The binder covers a surface of strands and loops on an aspartyl protease from Bacillota, where hydrophobic side chains lie among acidic groups and exposed backbone. The binder itself is a 119-residue nanobody, which reaches this surface with its three CDR loops and part of its framework.

Target sequence: MKLELVNRLLEVEMTISYKGKTKIIDKLVIDTGAAHTLISSDIVEEIGIYFENGDPLVSAYGIGGEEYSFRKPVDFIKLGTHEIPEMKLDFGNLDDWGINGLIGLDILMNGKFIIDLEKLELVQNH

Starting nanobody: QVQLVESGGGLVQAGGTLKLSCAASGSISSFLALAWYRQAPGKQRELVASILNGVSTRYADSVKGRFTISKDNAENTLYLRMNSLKPEDTAVYYCKALEQRDDEFVFYWGQGTQVTVSS

Predicted structure:
Amino acid sequence: MKLELVNRLLEVEMTISYKGKTKIIDKLVIDTGAAHTLISSDIVEEIGIYFENGDPLVSAYGIGGEEYSFRKPVDFIKLGTHEIPEMKLDFGNLDDWGINGLIGLDILMNGKFIIDLEKLELVQNH
Amino acid sequence: QVQLVESGGGLVQAGGTLKLSCAASGSISSFLALAWYRQAPGKQRELVASILNGVSTRYADSVKGRFTISKDNAENTLYLRMNSLKPEDTAVYYCKALEQRDDEFVFYWGQGTQVTVSS
Repeated sequence: MKLELVNRLLEVEMTISYKGKTKIIDKLVIDTGAAHTLISSDIVEEIGIYFENGDPLVSAYGIGGEEYSFRKPVDFIKLGTHEIPEMKLDFGNLDDWGINGLIGLDILMNGKFIIDLEKLELVQNH
Repeated sequence: QVQLVESGGGLVQAGGTLKLSCAASGSISSFLALAWYRQAPGKQRELVASILNGVSTRYADSVKGRFTISKDNAENTLYLRMNSLKPEDTAVYYCKALEQRDDEFVFYWGQGTQVTVSS
């Protein structure tokens, strides 16, 4: 699948399904420096993904306010032709950074992806 | 357990320059994202500038061309250089960081530093 180089970042699209509803999410940054995937919570509200009591929550606190991420299993994700059922993803506020998420090693290693910087492609090696 | 501490604010005349610093108690190289926000009296907090993965910068339209975000991994410090300051830039300035720790994302906020621009 093609990678787009935008503002010095490698971006892709990915499909998320939650309780039978699907959405294609763009502006997802390939980030080998992230161990886990983080998705913007605002863009997935339309398919019913939001914080609910009992969801695992991580928060930071300071004079500037409180910010958090939550973890929720989704029906599946699909990146290119690779599908991961029942995947646990983190969701948090990324709206101010101009991206919709970070695709981390949890997805990239699971799919055994190759980042081809010459062709600007994300290739699955099995 | 990262703490962010802003400094370098103060009173400056319009047209002047300030450089804000945000010192981190941990390694700044581990942060996936760093940002500066500001909040003026009676207004909502707004993004001023951000840097993602140390390379991708973004600026609010109101500061584009005047402000520069940067970081120094050796000094564990995020910077905001503010040139051509205007009275409208008067606000408390906050730094924010996003860290990936093991299997979780952690956000950090600083306490803020006051910038006052006199006409």

Every structure and outcome here is a computed prediction, and none comes from an experiment. Residues are numbered sequentially along each chain, not by an antibody scheme. Each round mutates the reference, meaning the best design so far, and is compared with it.

## Round 1: Arg58

Does lysine in place of Arg58, in CDR2, reduce the binder's predicted affinity?

Result: No, predicted affinity stays about the same, and the reference keeps arginine.

Arg58 rests against target Gly98, whereas lysine only grazes the target loop from Asp95 to Gly98. Both side chains are long, flexible and positive, which may be why the exchange matters so little beside this acidic loop.

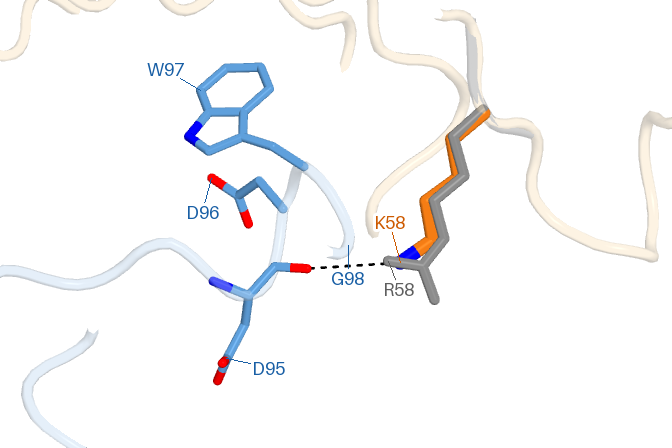
Lysine (orange) in place of Arg58 (gray), with target Asp95, Asp96, Trp97 and Gly98 in blue. Dashes in these pictures mark polar contacts in a single prediction; the text follows the consensus of the predictions, so the two can differ.

## Round 2: Phe107

How would threonine in place of Phe107, in CDR3, change the modelled engagement with the target?

Result: It weakens predicted engagement and is dropped.

The phenylalanine ring lies against target Glu67 and Trp97, and a small, branched threonine probably cannot cover the same surface. The variant has no reliable bound structure, so its own contacts are unknown.

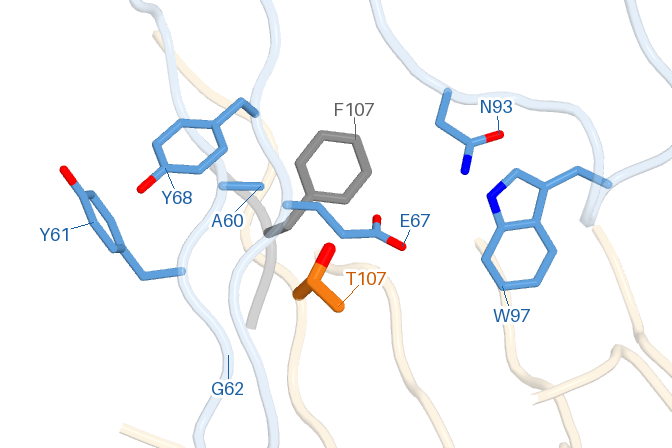
Threonine in place of Phe107, with target residues including Glu67, Tyr68 and Trp97.

## Round 3: Ser56

What is your call on glutamine in place of Ser56, in CDR2: keep, cut or indifferent?

Result: Cut; predicted binding worsens.

Serine hydrogen-bonds to both the backbone and side chain of target Asn7, while nestling against that residue and Leu9. Glutamine can also form hydrogen bonds, but its longer reach may overshoot these partners. The variant cannot be placed on the target confidently enough to check.

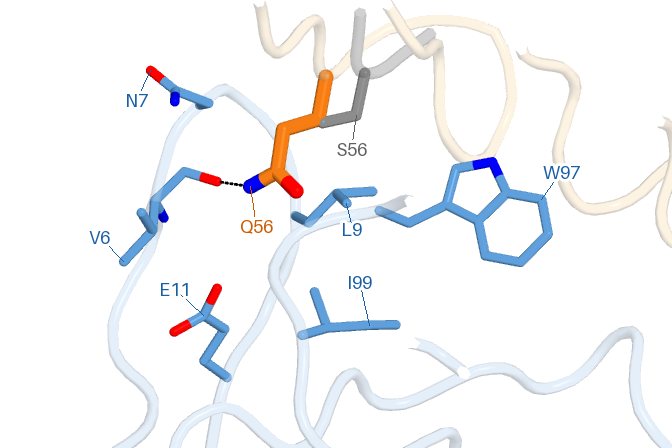
Glutamine in place of Ser56, with target residues including Asn7, Leu9 and Glu11.

## Round 4: Ser56

With glutamate in place of Ser56, would the binder be expected to lose grip?

Result: Yes, its predicted grip loosens, so serine stays.

Again, no dependable bound arrangement emerges. Glutamate is longer than serine and, when charged, its side chain cannot donate a hydrogen bond. Either difference could upset the pairing with target Asn7.

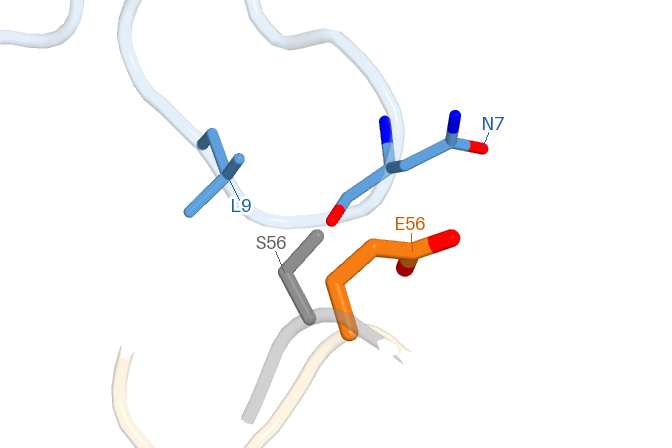
Glutamate in place of Ser56, with target Asn7 and Leu9.

## Round 5: Phe107

Can you tell whether tyrosine in place of Phe107 damages the modelled interface?

Result: No damage is predicted; binding likely benefits, and this becomes the reference.

Where phenylalanine touches target Glu67 and Trp97, tyrosine lies against Ala60, Glu67, Tyr68 and Asn93. It also hydrogen-bonds to the backbone of target Asn93, and its own backbone pairs with that of target Tyr61. The gain plausibly comes from keeping a broad ring while adding a hydroxyl that finds a partner.

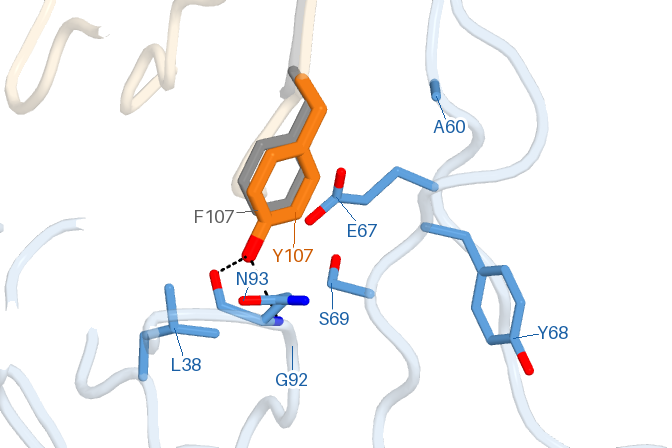
Tyrosine in place of Phe107, with target residues including Ala60, Glu67, Tyr68 and Asn93.

## Round 6: Leu98

Is the version with tyrosine in place of Leu98, in CDR3, a better predicted binder than the reference?

Result: No, it is predicted to be far poorer, and leucine remains.

Both residues contact target Trp97. Elsewhere, binder Leu34 loses its backbone hydrogen bond to Trp97 and binder Arg45 lets go of target Gly64, although binder Trp109 gains a backbone bond to target Ile63. The bulkier ring may push its neighbours out of position.

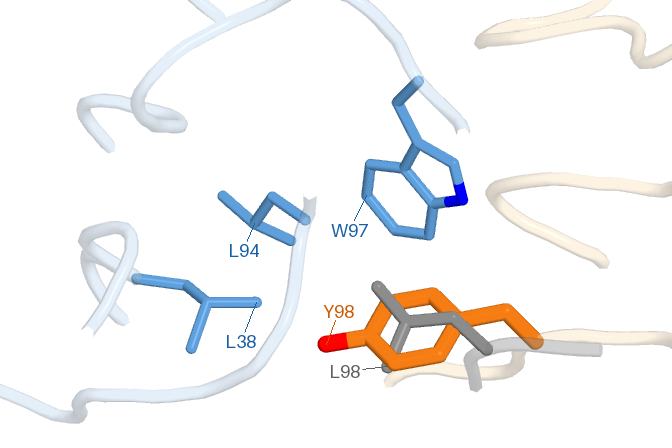
Tyrosine in place of Leu98, with target Leu38, Leu94 and Trp97.

## Round 7: Ser50

Does tyrosine in place of Ser50, in CDR2, reduce the computed affinity?

Result: Yes, computed affinity falls sharply, and the mutation is discarded.

Both side chains touch target Trp97, but the hydrogen bond moves from the backbone of target Asp96 to that of Trp97. Binder Tyr37 and Trp109 gain hydrogen bonds, while Leu34 and Arg45 lose theirs, as in the previous round. This suggests that a large ring crowds the space around Trp97.

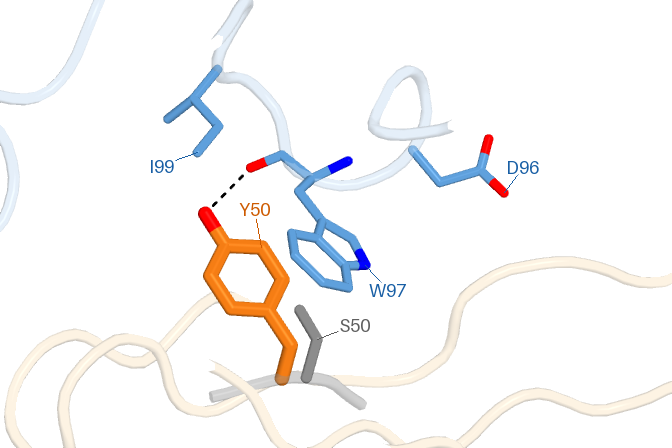
Tyrosine in place of Ser50, with target Asp96, Trp97 and Ile99.

## Round 8: Ile51

How would proline in place of Ile51, in CDR2, change the predicted engagement?

Result: It greatly weakens modelled engagement, so isoleucine is retained.

Either residue only brushes target Trp97, but the binder's neighbouring positions suffer. Leu52 leaves Trp97, Asn53 loses its hydrogen bond to target Asp31, and Ser56 loses its bond to the target Asn7 side chain. Proline restricts the backbone and lacks an amide hydrogen, so it probably distorts CDR2.

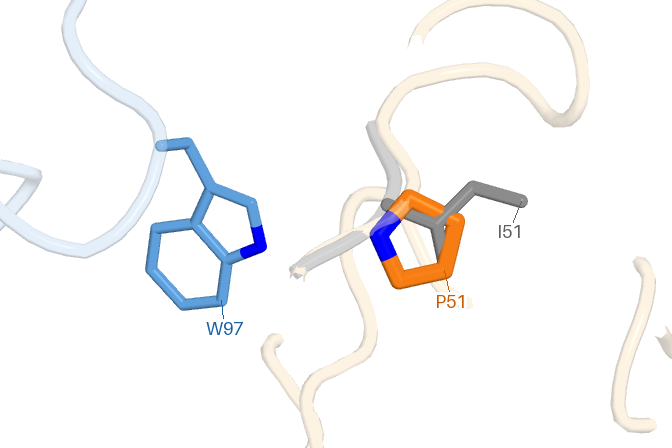
Proline in place of Ile51, with target Trp97.

## Round 9: Leu32 and Gln100

Keep, cut or indifferent: lysine in place of Leu32, in CDR1, together with glutamate in place of Gln100, in CDR3?

Result: Keep; predicted binding improves, and both mutations enter the reference.

Leu32 hardly reaches the target, whereas lysine forms a salt bridge with its Asp31, hydrogen-bonds to the Gly33 backbone and touches Ala34. Glutamate keeps glutamine's contact with target Ala35, adds Ala34, and hydrogen-bonds to the backbone of Ala35 and His36. Binder Ser50 loses its bond to target Asp96. Both new charges find plausible partners, but since they arrive together, neither can take the credit alone.

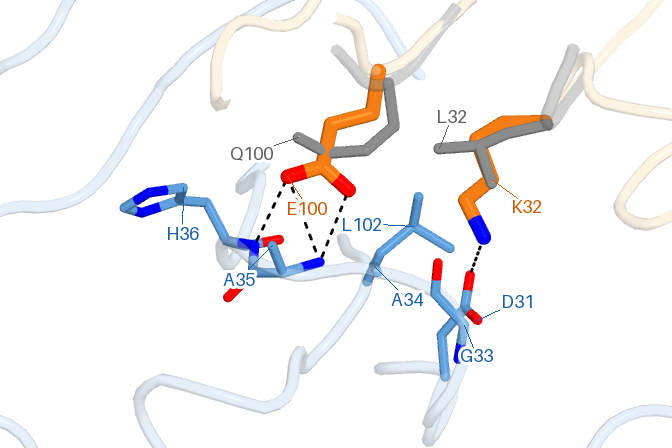
Lysine in place of Leu32 and glutamate in place of Gln100, with target residues including Asp31 and Gly33 to His36.

## Round 10: Tyr107

With arginine in place of Tyr107, would the modelled binder lose grip?

Result: Yes, its grip is expected to loosen, and tyrosine stays.

Arginine keeps the hydrogen bond to target Asn93, bonds to Tyr61 and Ser69, and forms a salt bridge with Glu67. However, it gives up the packing that tyrosine now has against target Tyr68, Asn93 and Trp97, and binder Leu34 and Phe105 lose backbone bonds. Taken with threonine's result, this suggests that an aromatic ring is worth more here than extra polar links.

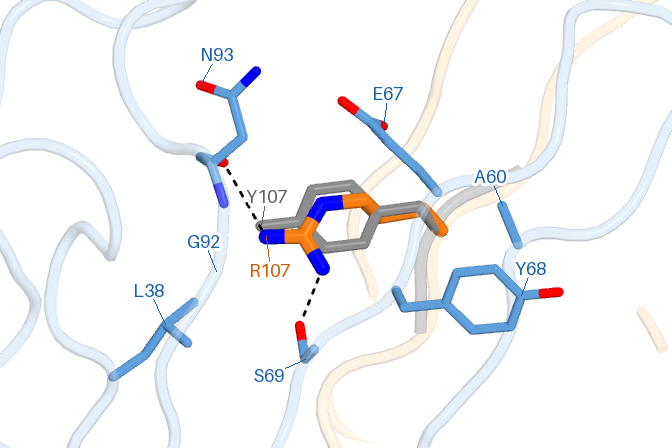
Arginine in place of Tyr107, with target residues including Glu67, Tyr68, Ser69 and Asn93.

## Round 11: Ala35

Would you say that leucine in place of the binder's Ala35, in CDR1, damages the predicted interface?

Result: No, binding is predicted to benefit, and this is the new reference.

Like alanine, leucine touches target Trp97. Binder Leu47 now meets that tryptophan too, binder Tyr37 shifts its hydrogen bond to it from target Asp96, and binder Lys32 reaches target Leu102. The larger aliphatic side chain may fill spare room around Trp97, outweighing the loss of binder Leu34's backbone bond.

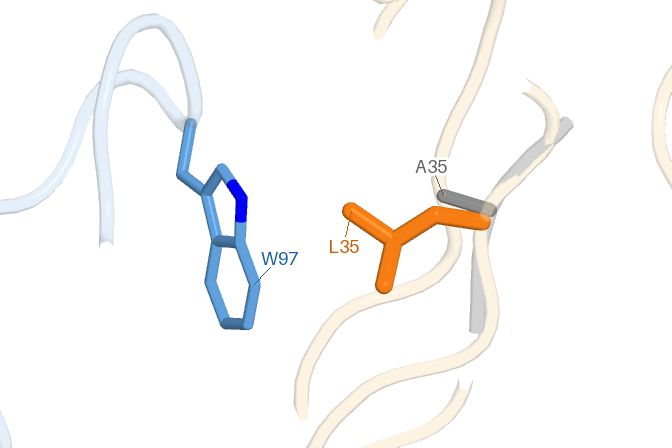
Leucine in place of binder Ala35, with target Trp97.

## Round 12: Phe105

Is the version with asparagine in place of Phe105, in CDR3, expected to bind better than the reference?

Result: No, it is a much poorer predicted binder and is set aside.

Phenylalanine spans target His36, Leu38 and Asp90, and its backbone bonds to target Ser69. Asparagine keeps only the Leu38 packing and adds a hydrogen bond to Asp90. That bond apparently cannot make up for the ring's broad coverage.

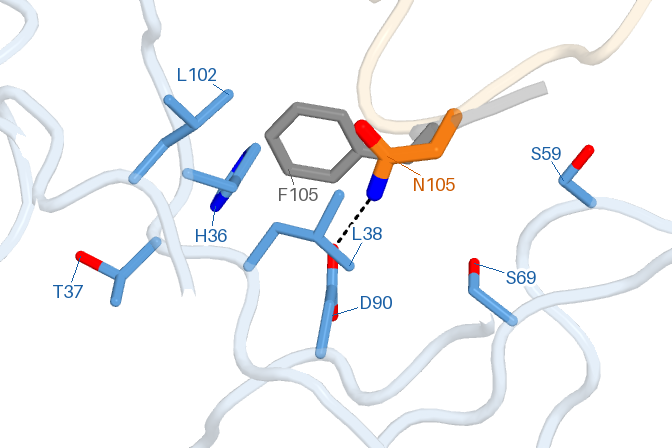
Asparagine in place of Phe105, with target residues including His36, Leu38, Ser69 and Asp90.

## Round 13: Ser56

Does isoleucine in place of Ser56 reduce the predicted affinity?

Result: Yes, predicted affinity drops steeply, and the reference is unchanged.

Isoleucine lies against target Arg8 and Leu9, but serine's hydrogen bonds to Asn7 vanish, as does the backbone bond from binder Thr57 to Asn7. With glutamine and glutamate also faring worse, the site seems to need a side chain that is both small and polar.

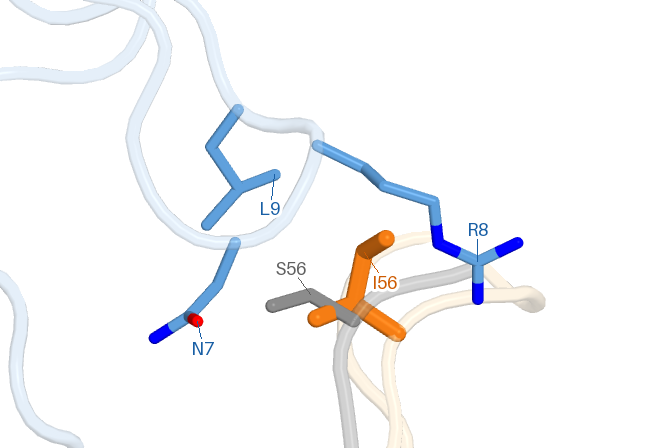
Isoleucine in place of Ser56, with target Asn7, Arg8 and Leu9.

## Round 14: Arg58

How would tryptophan in place of Arg58 change the computed engagement?

Result: It weakens predicted engagement, so arginine remains.

In this reference, arginine touches target Gly98 and hydrogen-bonds to the Trp97 backbone. The new tryptophan makes no lasting contact with the target, and fresh CDR3 contacts with target Glu66 and Tyr68 do not appear to compensate. Since lysine is tolerated, flexibility or positive charge may be what counts.

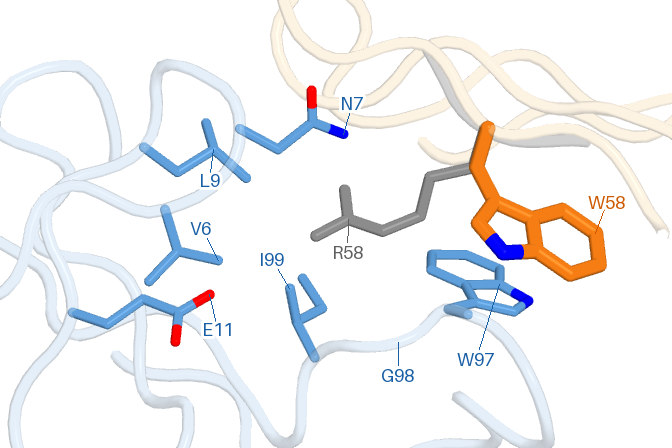
Tryptophan in place of Arg58, with target residues including Trp97, Gly98 and Ile99.

## Round 15: Phe105 and Val106

What is your call on tyrosine in place of Phe105 plus leucine in place of Val106, both in CDR3: keep, cut or indifferent?

Result: Indifferent; predicted binding is about level, and neither mutation is carried forward.

Tyrosine preserves phenylalanine's contacts, adds a hydrogen bond to the backbone of target His36 and reaches target Leu102. Leucine touches target Val58 just as valine does. The contacts do not explain why these additions bring no gain, and the two effects cannot be separated.

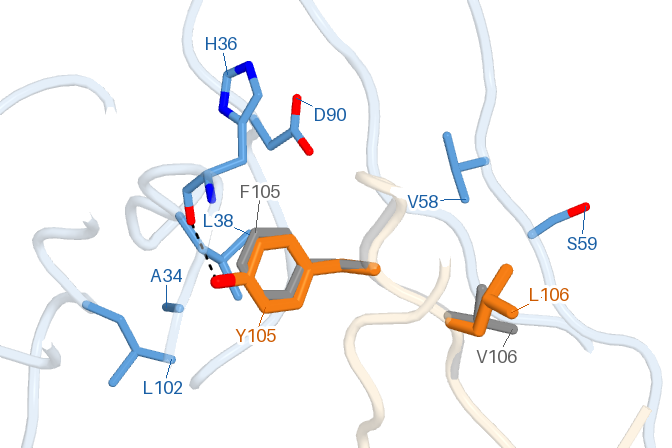
Tyrosine in place of Phe105 and leucine in place of Val106, with target residues including His36, Leu38, Val58 and Leu102.

## The best design

The best design combines lysine in place of Leu32, leucine in place of Ala35, glutamate in place of Gln100 and tyrosine in place of Phe107. It is predicted to bind far better than the starting nanobody, and its interface is modelled with confidence.

Final sequence: QVQLVESGGGLVQAGGTLKLSCAASGSISSFKALLWYRQAPGKQRELVASILNGVSTRYADSVKGRFTISKDNAENTLYLRMNSLKPEDTAVYYCKALEERDDEFVYYWGQGTQVTVSS

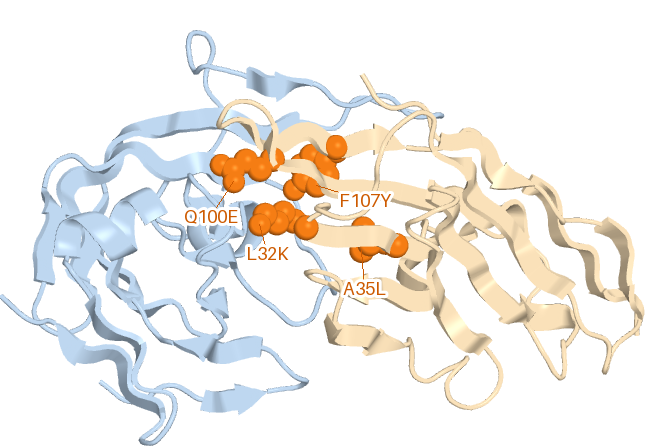
The whole final complex, with the target pale blue, the binder pale orange and the side chains that differ from the start as orange spheres.

## What this target wants

The predictions favor a close fit around target Trp97, supplied by binder Ala33, Leu35, Leu47, Leu52 and Leu98, with a hydrogen bond from Tyr37. They also favor aromatic rings in CDR3: one at position 105 over target His36 and Leu38, and tyrosine at 107 bonding to the backbone of target Asn93.

The preferred polar residues have specific partners. Binder Lys32 and Glu100, supported only as a pair, meet target Asp31 and the nearby loop backbone. A small serine at 56 suits target Asn7, while position 58 accepts arginine or lysine.

The predictions argue against tyrosine at binder positions 50 and 98, proline at 51, larger side chains at 56, tryptophan at 58, and removing the ring at 105 or 107, even in exchange for a new hydrogen bond or salt bridge.